# Designing a minibinder against a VapC family toxin

Target, a type II toxin-antitoxin system VapC family toxin: MAGQNKPKIYLDTCFVLDWLTGNQGRGDAHDVGGIISELCSDRFIGVTSVITKLEVLECKNDPTMWAVWQRLQARSNFQVLPVLDRIGDCAYKIRNFYQAQKDAGAITKKAPQVPDTIHIATAIHAGCDYMVTSDAGRMDSKHLSPLELNGMVANLWPLRIERPRAVQTALNI

Starting binder: SILTDEQYKESLAEFVRRMLGMWLPRLQAAAARASGKRREAIEALIAQVKDVLEKTKNPALADETFDFLMANDARTSELTRN

Predicted structure:
């Protein structure tokens, strides 16, 4: 029983903002709260990118979000990672792959937008067990969403990308 | 740091008030449809939420009130589930 490492779970901007804003009208609201409670009970290592910090700090310029972000960032089990050169390289490869697929007519949507690819690349290089996003996935979006890459990113990197679920049996790794 | 210590404490307390303000009506509705030990657990949590809401008026207690919020978020979600 000793020797089990805590799972690493990547939390993207959409998930963090939904929690911070109390967006209880989405179907994920119960599940978002459950995941945050598990983070604060030290059940997993939360990972995100410095670009998440930027988006949180800019959201409505609301000092309550700044104060809560400060509490999260102070936790030893919450990592806010820089965008390293190798993360940028990975993000480029992801975008290039899907753009080539679109150009060849294999898919109809554009590559994921730059912020999404940085989140995905950061999750990959941090060794996250999976990525959580509360993005509902709009069918009329012109760009692939992270959820649409679930399972295998750019045919190179296995990564589960899922909506929040309050029951964390999937963290039984 | 973006916030002074005073701004941090005031802002953190405000966040707790927002979140507990959303919990309270959900807990009250859940208590109304529950019975037995489940109802008793919900009513006990409602009492704690009201007590913590009073504590948020004192910024020196902001961290304590935030810790309560985080410790009880999953339990609130479970107790208010249909």
């Amino acid at each position: 029983m000793a020797g089990q490492n805590k799972p690493k779970i990547y939390l993207d901007t959409c998930f963090v903002l939904d929690w911070l804003t109390g967006n209880q009208g989405r179907g994920d609201a119960h599940d978002v709260g459950g995941i945050i409670s598990e983070l604060c009970s030290d059940r997993f290592i939360g990972v995100t990118s410095v670009i998440t910090k930027l988006e949180v700090l800019e959201c409505k310029n609301d000092p309550t979000m700044w104060a809560v972000w400060q509490r999260l960032q102070a936790r030893s089990n919450f990592q806010v990672l820089p965008v390293l050169d190798r993360i940028g390289d990975c993000a480029y490869k992801i975008r290039n792959f899907y753009q080539a697929q679109k150009d060849a007519g294999a898919i109809t949507k554009k590559a994921p937008q730059v912020p999404d690819t940085i989140h995905i690349a950061t999750a990959i290089h941090a060794g996250c067990d999976y990525m959580v996003t509360s993005d509902a996935g709009r069918m009329d979006s012109k760009h692939l969403s992270p959820l649409e890459l679930n399972g295998m990113v750019a045919n190179l990197w296995p990564l589960r990308i899922e909506r929040p679920r309050a029951v964390q049996t999937a963290l039984n790794i | 740091s973006i916030l002074t210590d005073e701004q941090y404490k005031e802002s953190l307390a405000e966040f707790v008030r927002r979140m507990l303000g959303m919990w309270l009506p959900r807990l009250q509705a859940a208590a109304a449809r529950a019975s037995g030990k489940r109802r008793e657990a919900i009513e006990a949590l409602i009492a704690q939420v009201k007590d913590v809401l009073e504590k948020t008026k004192n910024p020196a207690l902001a961290d304590e009130t935030f810790d309560f919020l985080m410790a009880n978020d999953a339990r609130t979600s479970e107790l208010t589930r249909n």

All structures and binding changes here are computed predictions, unconfirmed by experiment.

## M70F and S77H

Problem: Binder Met70 touches target Trp19, Ile36 and Cys40; binder Ser77 makes a backbone hydrogen bond with target His30. What do two aromatic replacements do?

Solution: Predicted binding hardly changes, so the starting design stays. Phe70 additionally reaches target Leu39, Leu72 and Arg75, while His77 loses the hydrogen bond. Gains and losses may cancel.

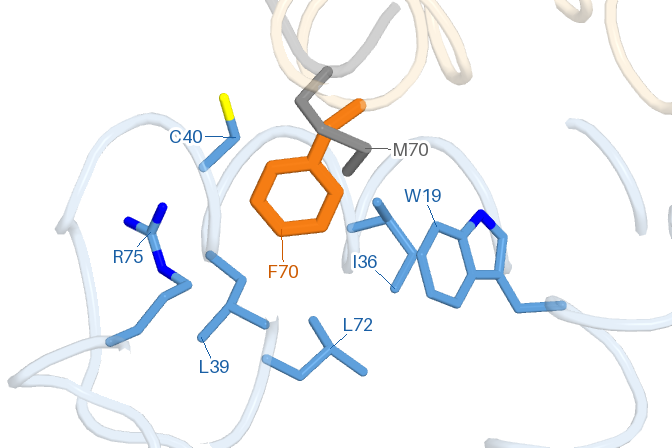
M70F (old side chain gray, new orange) among target residues (blue) including Trp19 and Leu72. The close-ups each come from a single predicted structure, whose polar contacts are dashed; the description keeps to bonds found in a majority of the models.

## E78R

Problem: Binder Glu78, in helix 3, has no steady target contact. Does reversing its charge matter?

Solution: The modelled interface is about the same, and the substitution is set aside. Arg78 only grazes target Thr169.

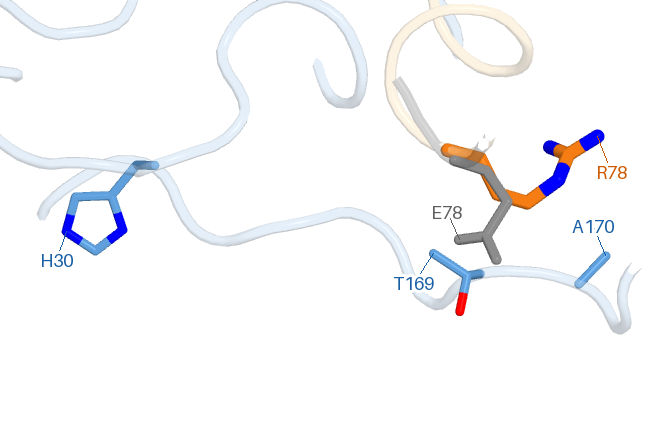
E78R with target His30, Thr169 and Ala170.

## R18E

Problem: Binder Arg18, in helix 1, forms a salt bridge with target Asp62 and hydrogen-bonds to target Thr64. How does glutamate fare?

Solution: The modelled interface deteriorates sharply. Glu18 holds neither partner, and the aspartate probably repels it.

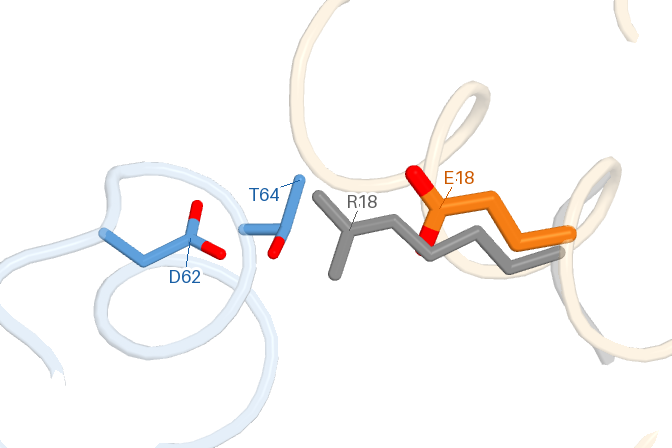
R18E with target Asp62 and Thr64.

## D67I

Problem: Binder Asp67, in helix 3, forms a salt bridge with target Arg71. What happens with isoleucine?

Solution: This variant is far less likely to bind, by the model. It cannot be placed reliably, plausibly because a hydrocarbon cannot replace the charge pairing.

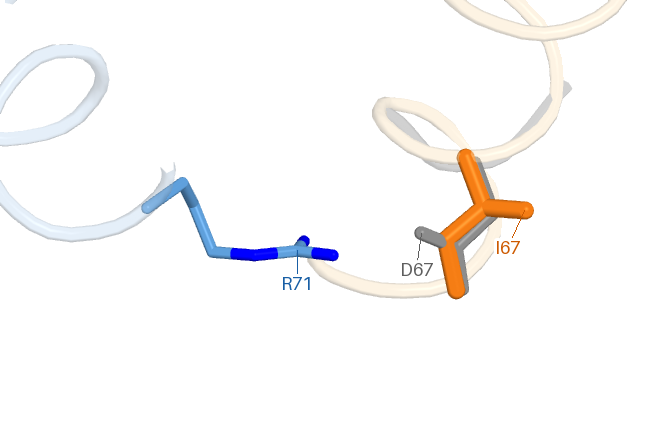
D67I overlaid on the earlier pose, with target Arg71.

## F15N and D63L

Problem: Binder Phe15 rests against target Leu20, Thr64 and Val68; binder Asp63 pairs with target Arg71. What if the first turns polar and the second hydrophobic?

Solution: The pair is expected to hurt greatly. The binding arrangement becomes uncertain; lost hydrophobic packing, a lost salt bridge or both could be responsible.

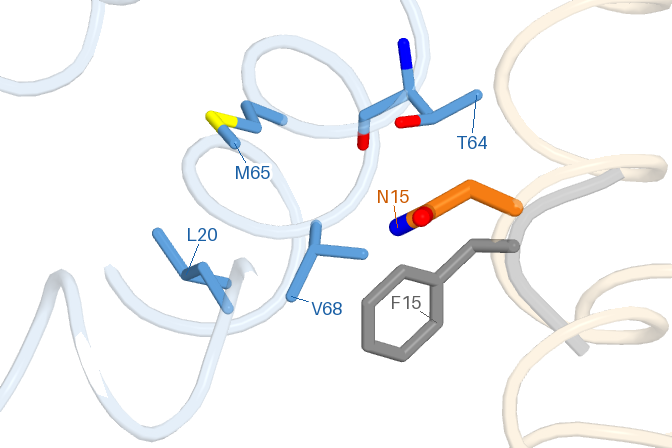
F15N overlaid on the earlier pose, with target Leu20, Thr64 and Val68.

## A74G and E78R

Problem: Binder Ala74 just brushes target Ser37, and binder Glu78 has no steady partner. What follows from glycine and arginine here?

Solution: The modelled interface improves, and both substitutions are kept. Gly74 hydrogen-bonds backbone to backbone with target Gly33, and binder residues 70, 71, 73 and 74 gain backbone hydrogen bonds with target Ser37. Since E78R alone changes little, removing the methyl group probably matters, letting helix 3 settle closer.

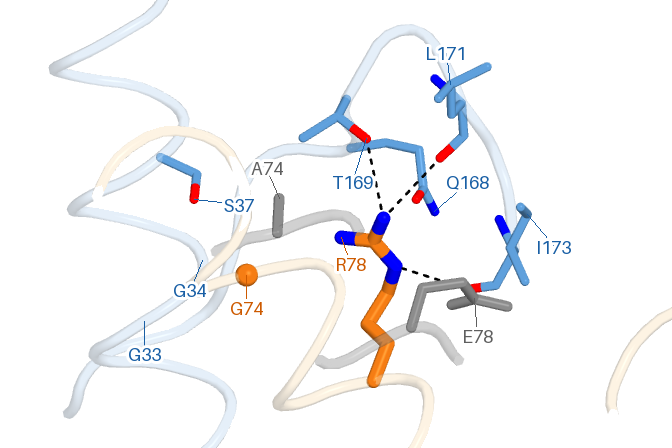
A74G and E78R with target Gly33, Ser37 and Thr169.

## A71L

Problem: In the best design so far, binder Ala71 makes a backbone hydrogen bond with target Ser37. What does leucine do?

Solution: It is expected to help and is carried forward. Leu71 keeps the bond and reaches target Cys40, probably extending the hydrophobic contact.

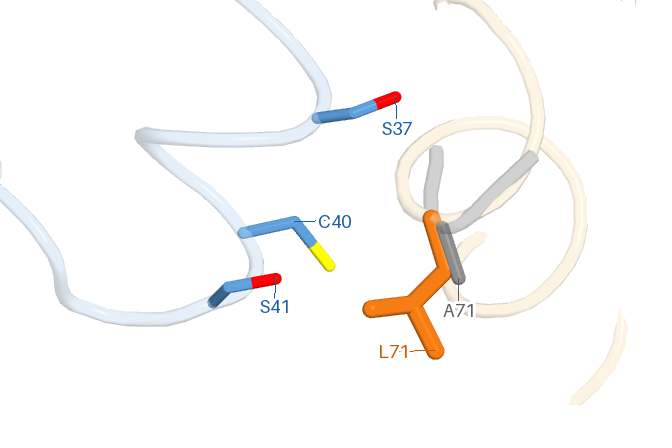
A71L with target Ser37, Cys40 and Ser41.

## K9Q and D73S

Problem: Binder Lys9 has no steady contact. Binder Asp73 touches target Gly33 and hydrogen-bonds with target Trp19 and Ser37. What does removing both charges do?

Solution: Binding becomes more likely, by the model, making this the best design so far. Gln9 remains unengaged, while Ser73 keeps the aspartate's contacts and adds target Ile36. A small neutral residue may suit this partly hydrophobic spot, although neither substitution is tested alone.

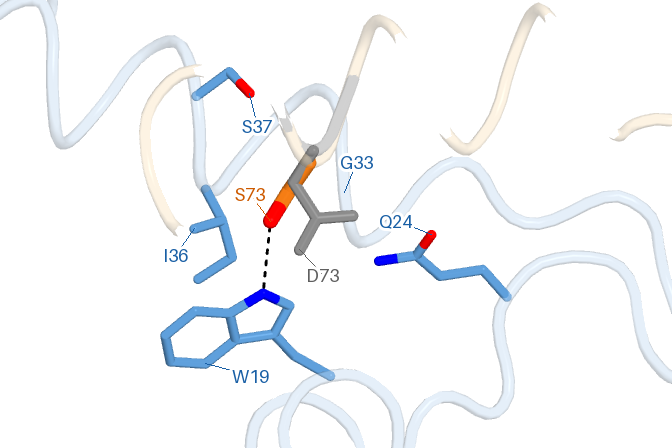
D73S with target Trp19, Gly33, Ile36 and Ser37.

## L12D and S77T

Problem: Binder Leu12 lies against target Ala67, Val68 and Arg71; binder Ser77 now skims target Gln24 and Asp31. How do aspartate and threonine compare?

Solution: The modelled interface deteriorates greatly. The binder sits differently, with Asp12 forming a salt bridge to target Arg71 and Thr77 hydrogen-bonding to target Asp62. These bonds may fail to offset the lost leucine packing.

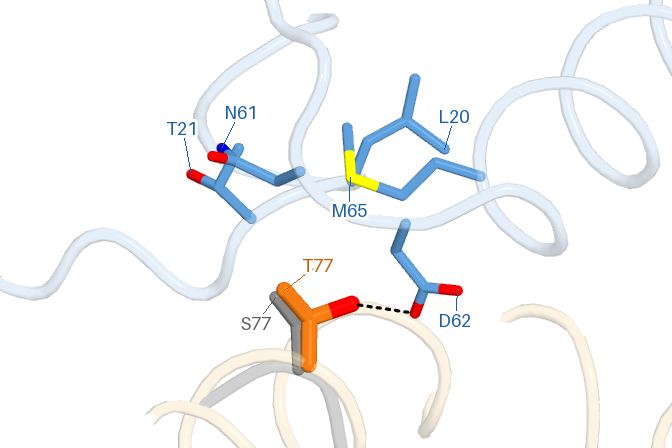
S77T with target Asp62 and Met65, the old binder overlaid on the new pose.

## E14P and F15L

Problem: Binder Glu14 touches target Thr64, and binder Phe15 now contacts target Leu20, Met65 and Val68. What do proline and leucine do to helix 1?

Solution: By the model, binding is much less likely. Pro14 loses contact, Leu15 touches only target Leu20 and Thr64, and binder Arg18 loses its salt bridge. Proline may distort the helix, and leucine may underfill the ring's space.

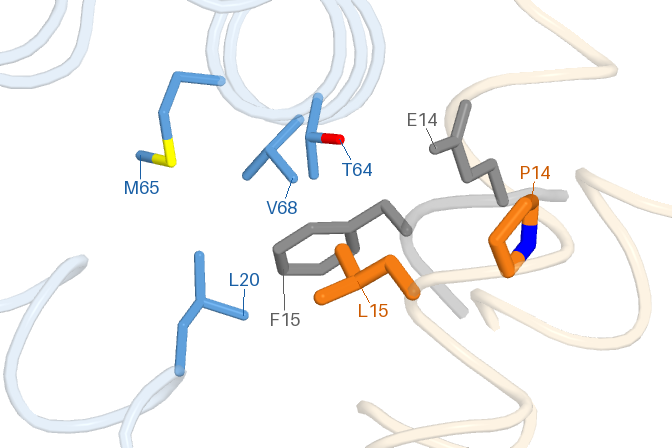
E14P and F15L with target Leu20, Thr64, Met65 and Val68.

## I2S and G74S

Problem: Binder Ile2, in the N-terminal loop, leans on target Trp66; binder Gly74 hydrogen-bonds with target Gly33 and Ser37. What if both become serine?

Solution: The substitutions are expected to hurt. Ser2 lets go of the tryptophan, while Ser74 keeps both backbone bonds. Lost hydrophobic contact is a plausible cause, though crowding at 74 cannot be excluded.

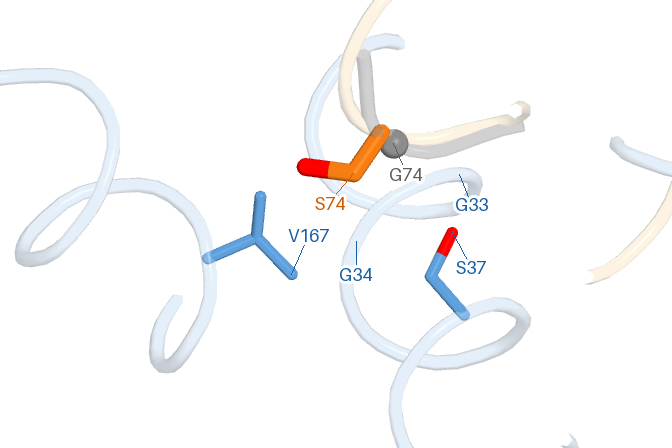
G74S with target Gly33, Gly34 and Ser37.

## L3A and S73K

Problem: Binder Leu3 touches target Trp66 and Ala67; binder Ser73 contacts target Trp19, Gly33, Ile36 and Ser37. What comes of shrinking one and lengthening the other?

Solution: The modelled interface deteriorates severely. Binder residues 2 and 3 disengage, and Lys73 retains only target Gly33, losing both hydrogen bonds. Alanine may be too short to anchor the loop, and lysine too long for its site.

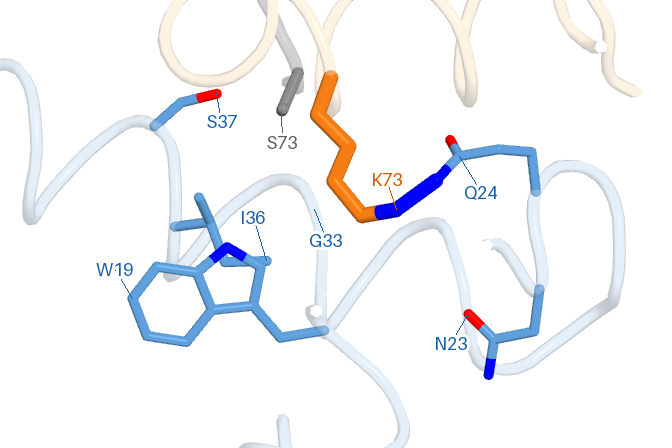
S73K with target Trp19, Gly33, Ile36 and Ser37.

## F66H and S77A

Problem: Binder Phe66 sits among target Trp19, Val68, Arg71 and Leu72, while binder Ser77 makes only glancing contacts. How do histidine and alanine fare?

Solution: Together they are expected to hurt badly. His66 hydrogen-bonds to target Arg71 but loses target Trp19 and Leu72; Ala77 touches target His30. A smaller, polar ring probably suits this hydrophobic patch poorly.

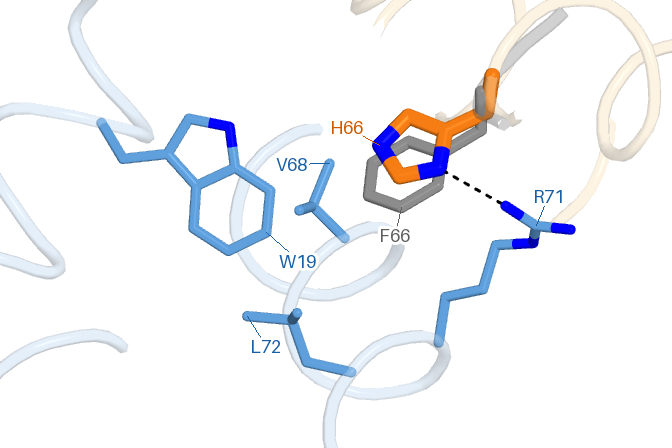
F66H with target Trp19, Val68, Arg71 and Leu72.

## I2W and M70F

Problem: Binder Ile2 touches target Trp66, and binder Met70 now nestles among target Trp19, Ile36, Leu39, Cys40 and Leu72. What does aromatic bulk do?

Solution: The variant is far less likely to bind, by the model. Both positions keep their partners and Phe70 adds target Arg75, but binder Tyr8 and Leu12 lose target Arg71. Added bulk may displace helix 1. Since M70F with S77H is roughly neutral, the cause remains uncertain.

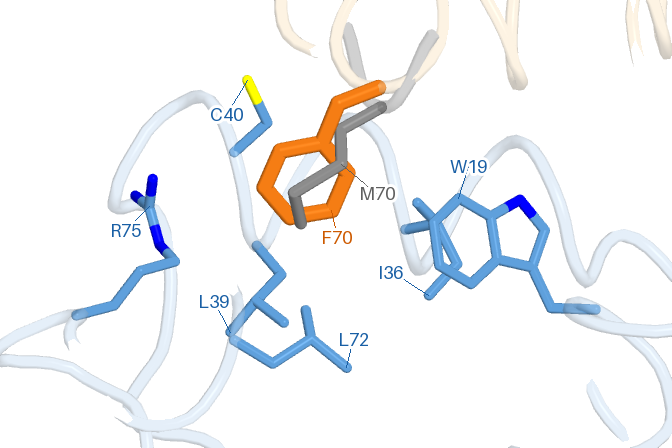
M70F with target Trp19, Ile36, Cys40 and Arg75.

## S11Y and L71A

Problem: Binder Ser11 touches target Thr64, and binder Leu71 touches target Cys40. What if the first grows and the second reverts to alanine?

Solution: Predicted binding holds about level, so neither substitution is kept. Tyr11 adds target Pro63 while Ala71 loses target Cys40, possibly an even trade.

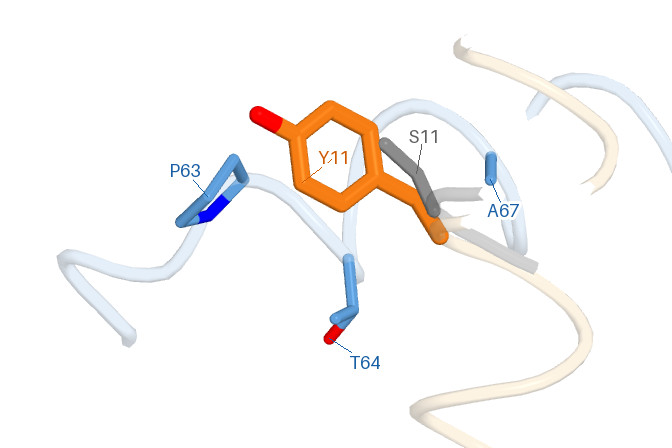
S11Y with target Pro63, Thr64 and Ala67.

## What this target wants from a binder

The best design overall carries K9Q, A71L, D73S, A74G and E78R. Its interface is confidently modelled, and it is predicted to be far more likely to bind than the start.

Final binder: SILTDEQYQESLAEFVRRMLGMWLPRLQAAAARASGKRREAIEALIAQVKDVLEKTKNPALADETFDFLMLNSGRTSRLTRN

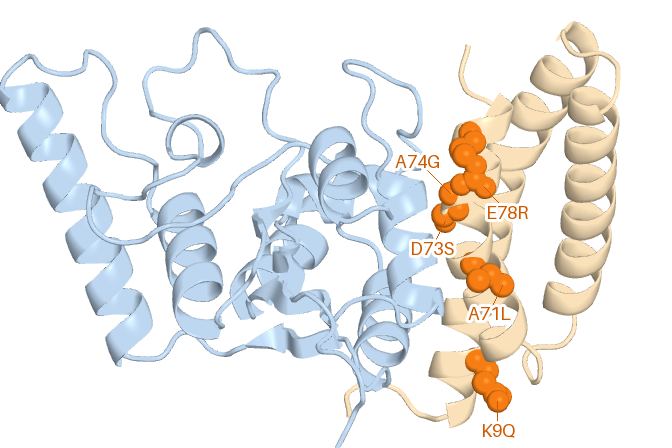
The final complex, target pale blue and binder pale orange, with substituted side chains as orange spheres.

The predictions favor hydrophobic binder residues in three places: Ile2 and Leu3 against target Trp66; Leu12 and Phe15 around target Val68; and Phe66, Met70 and Leu71 across the target's Trp19 and Cys40 patch. They also favor complementary charges, with binder Arg18 facing target Asp62, and binder Asp63 and Asp67 facing target Arg71. Small residues at binder positions 73 and 74 appear to suit the close approach to target Gly33 and Ser37.

Although paired substitutions blur individual effects, the predictions argue against breaking the salt bridges, making hydrophobic anchors polar, putting proline in helix 1, or enlarging binder positions 2 and 70 together.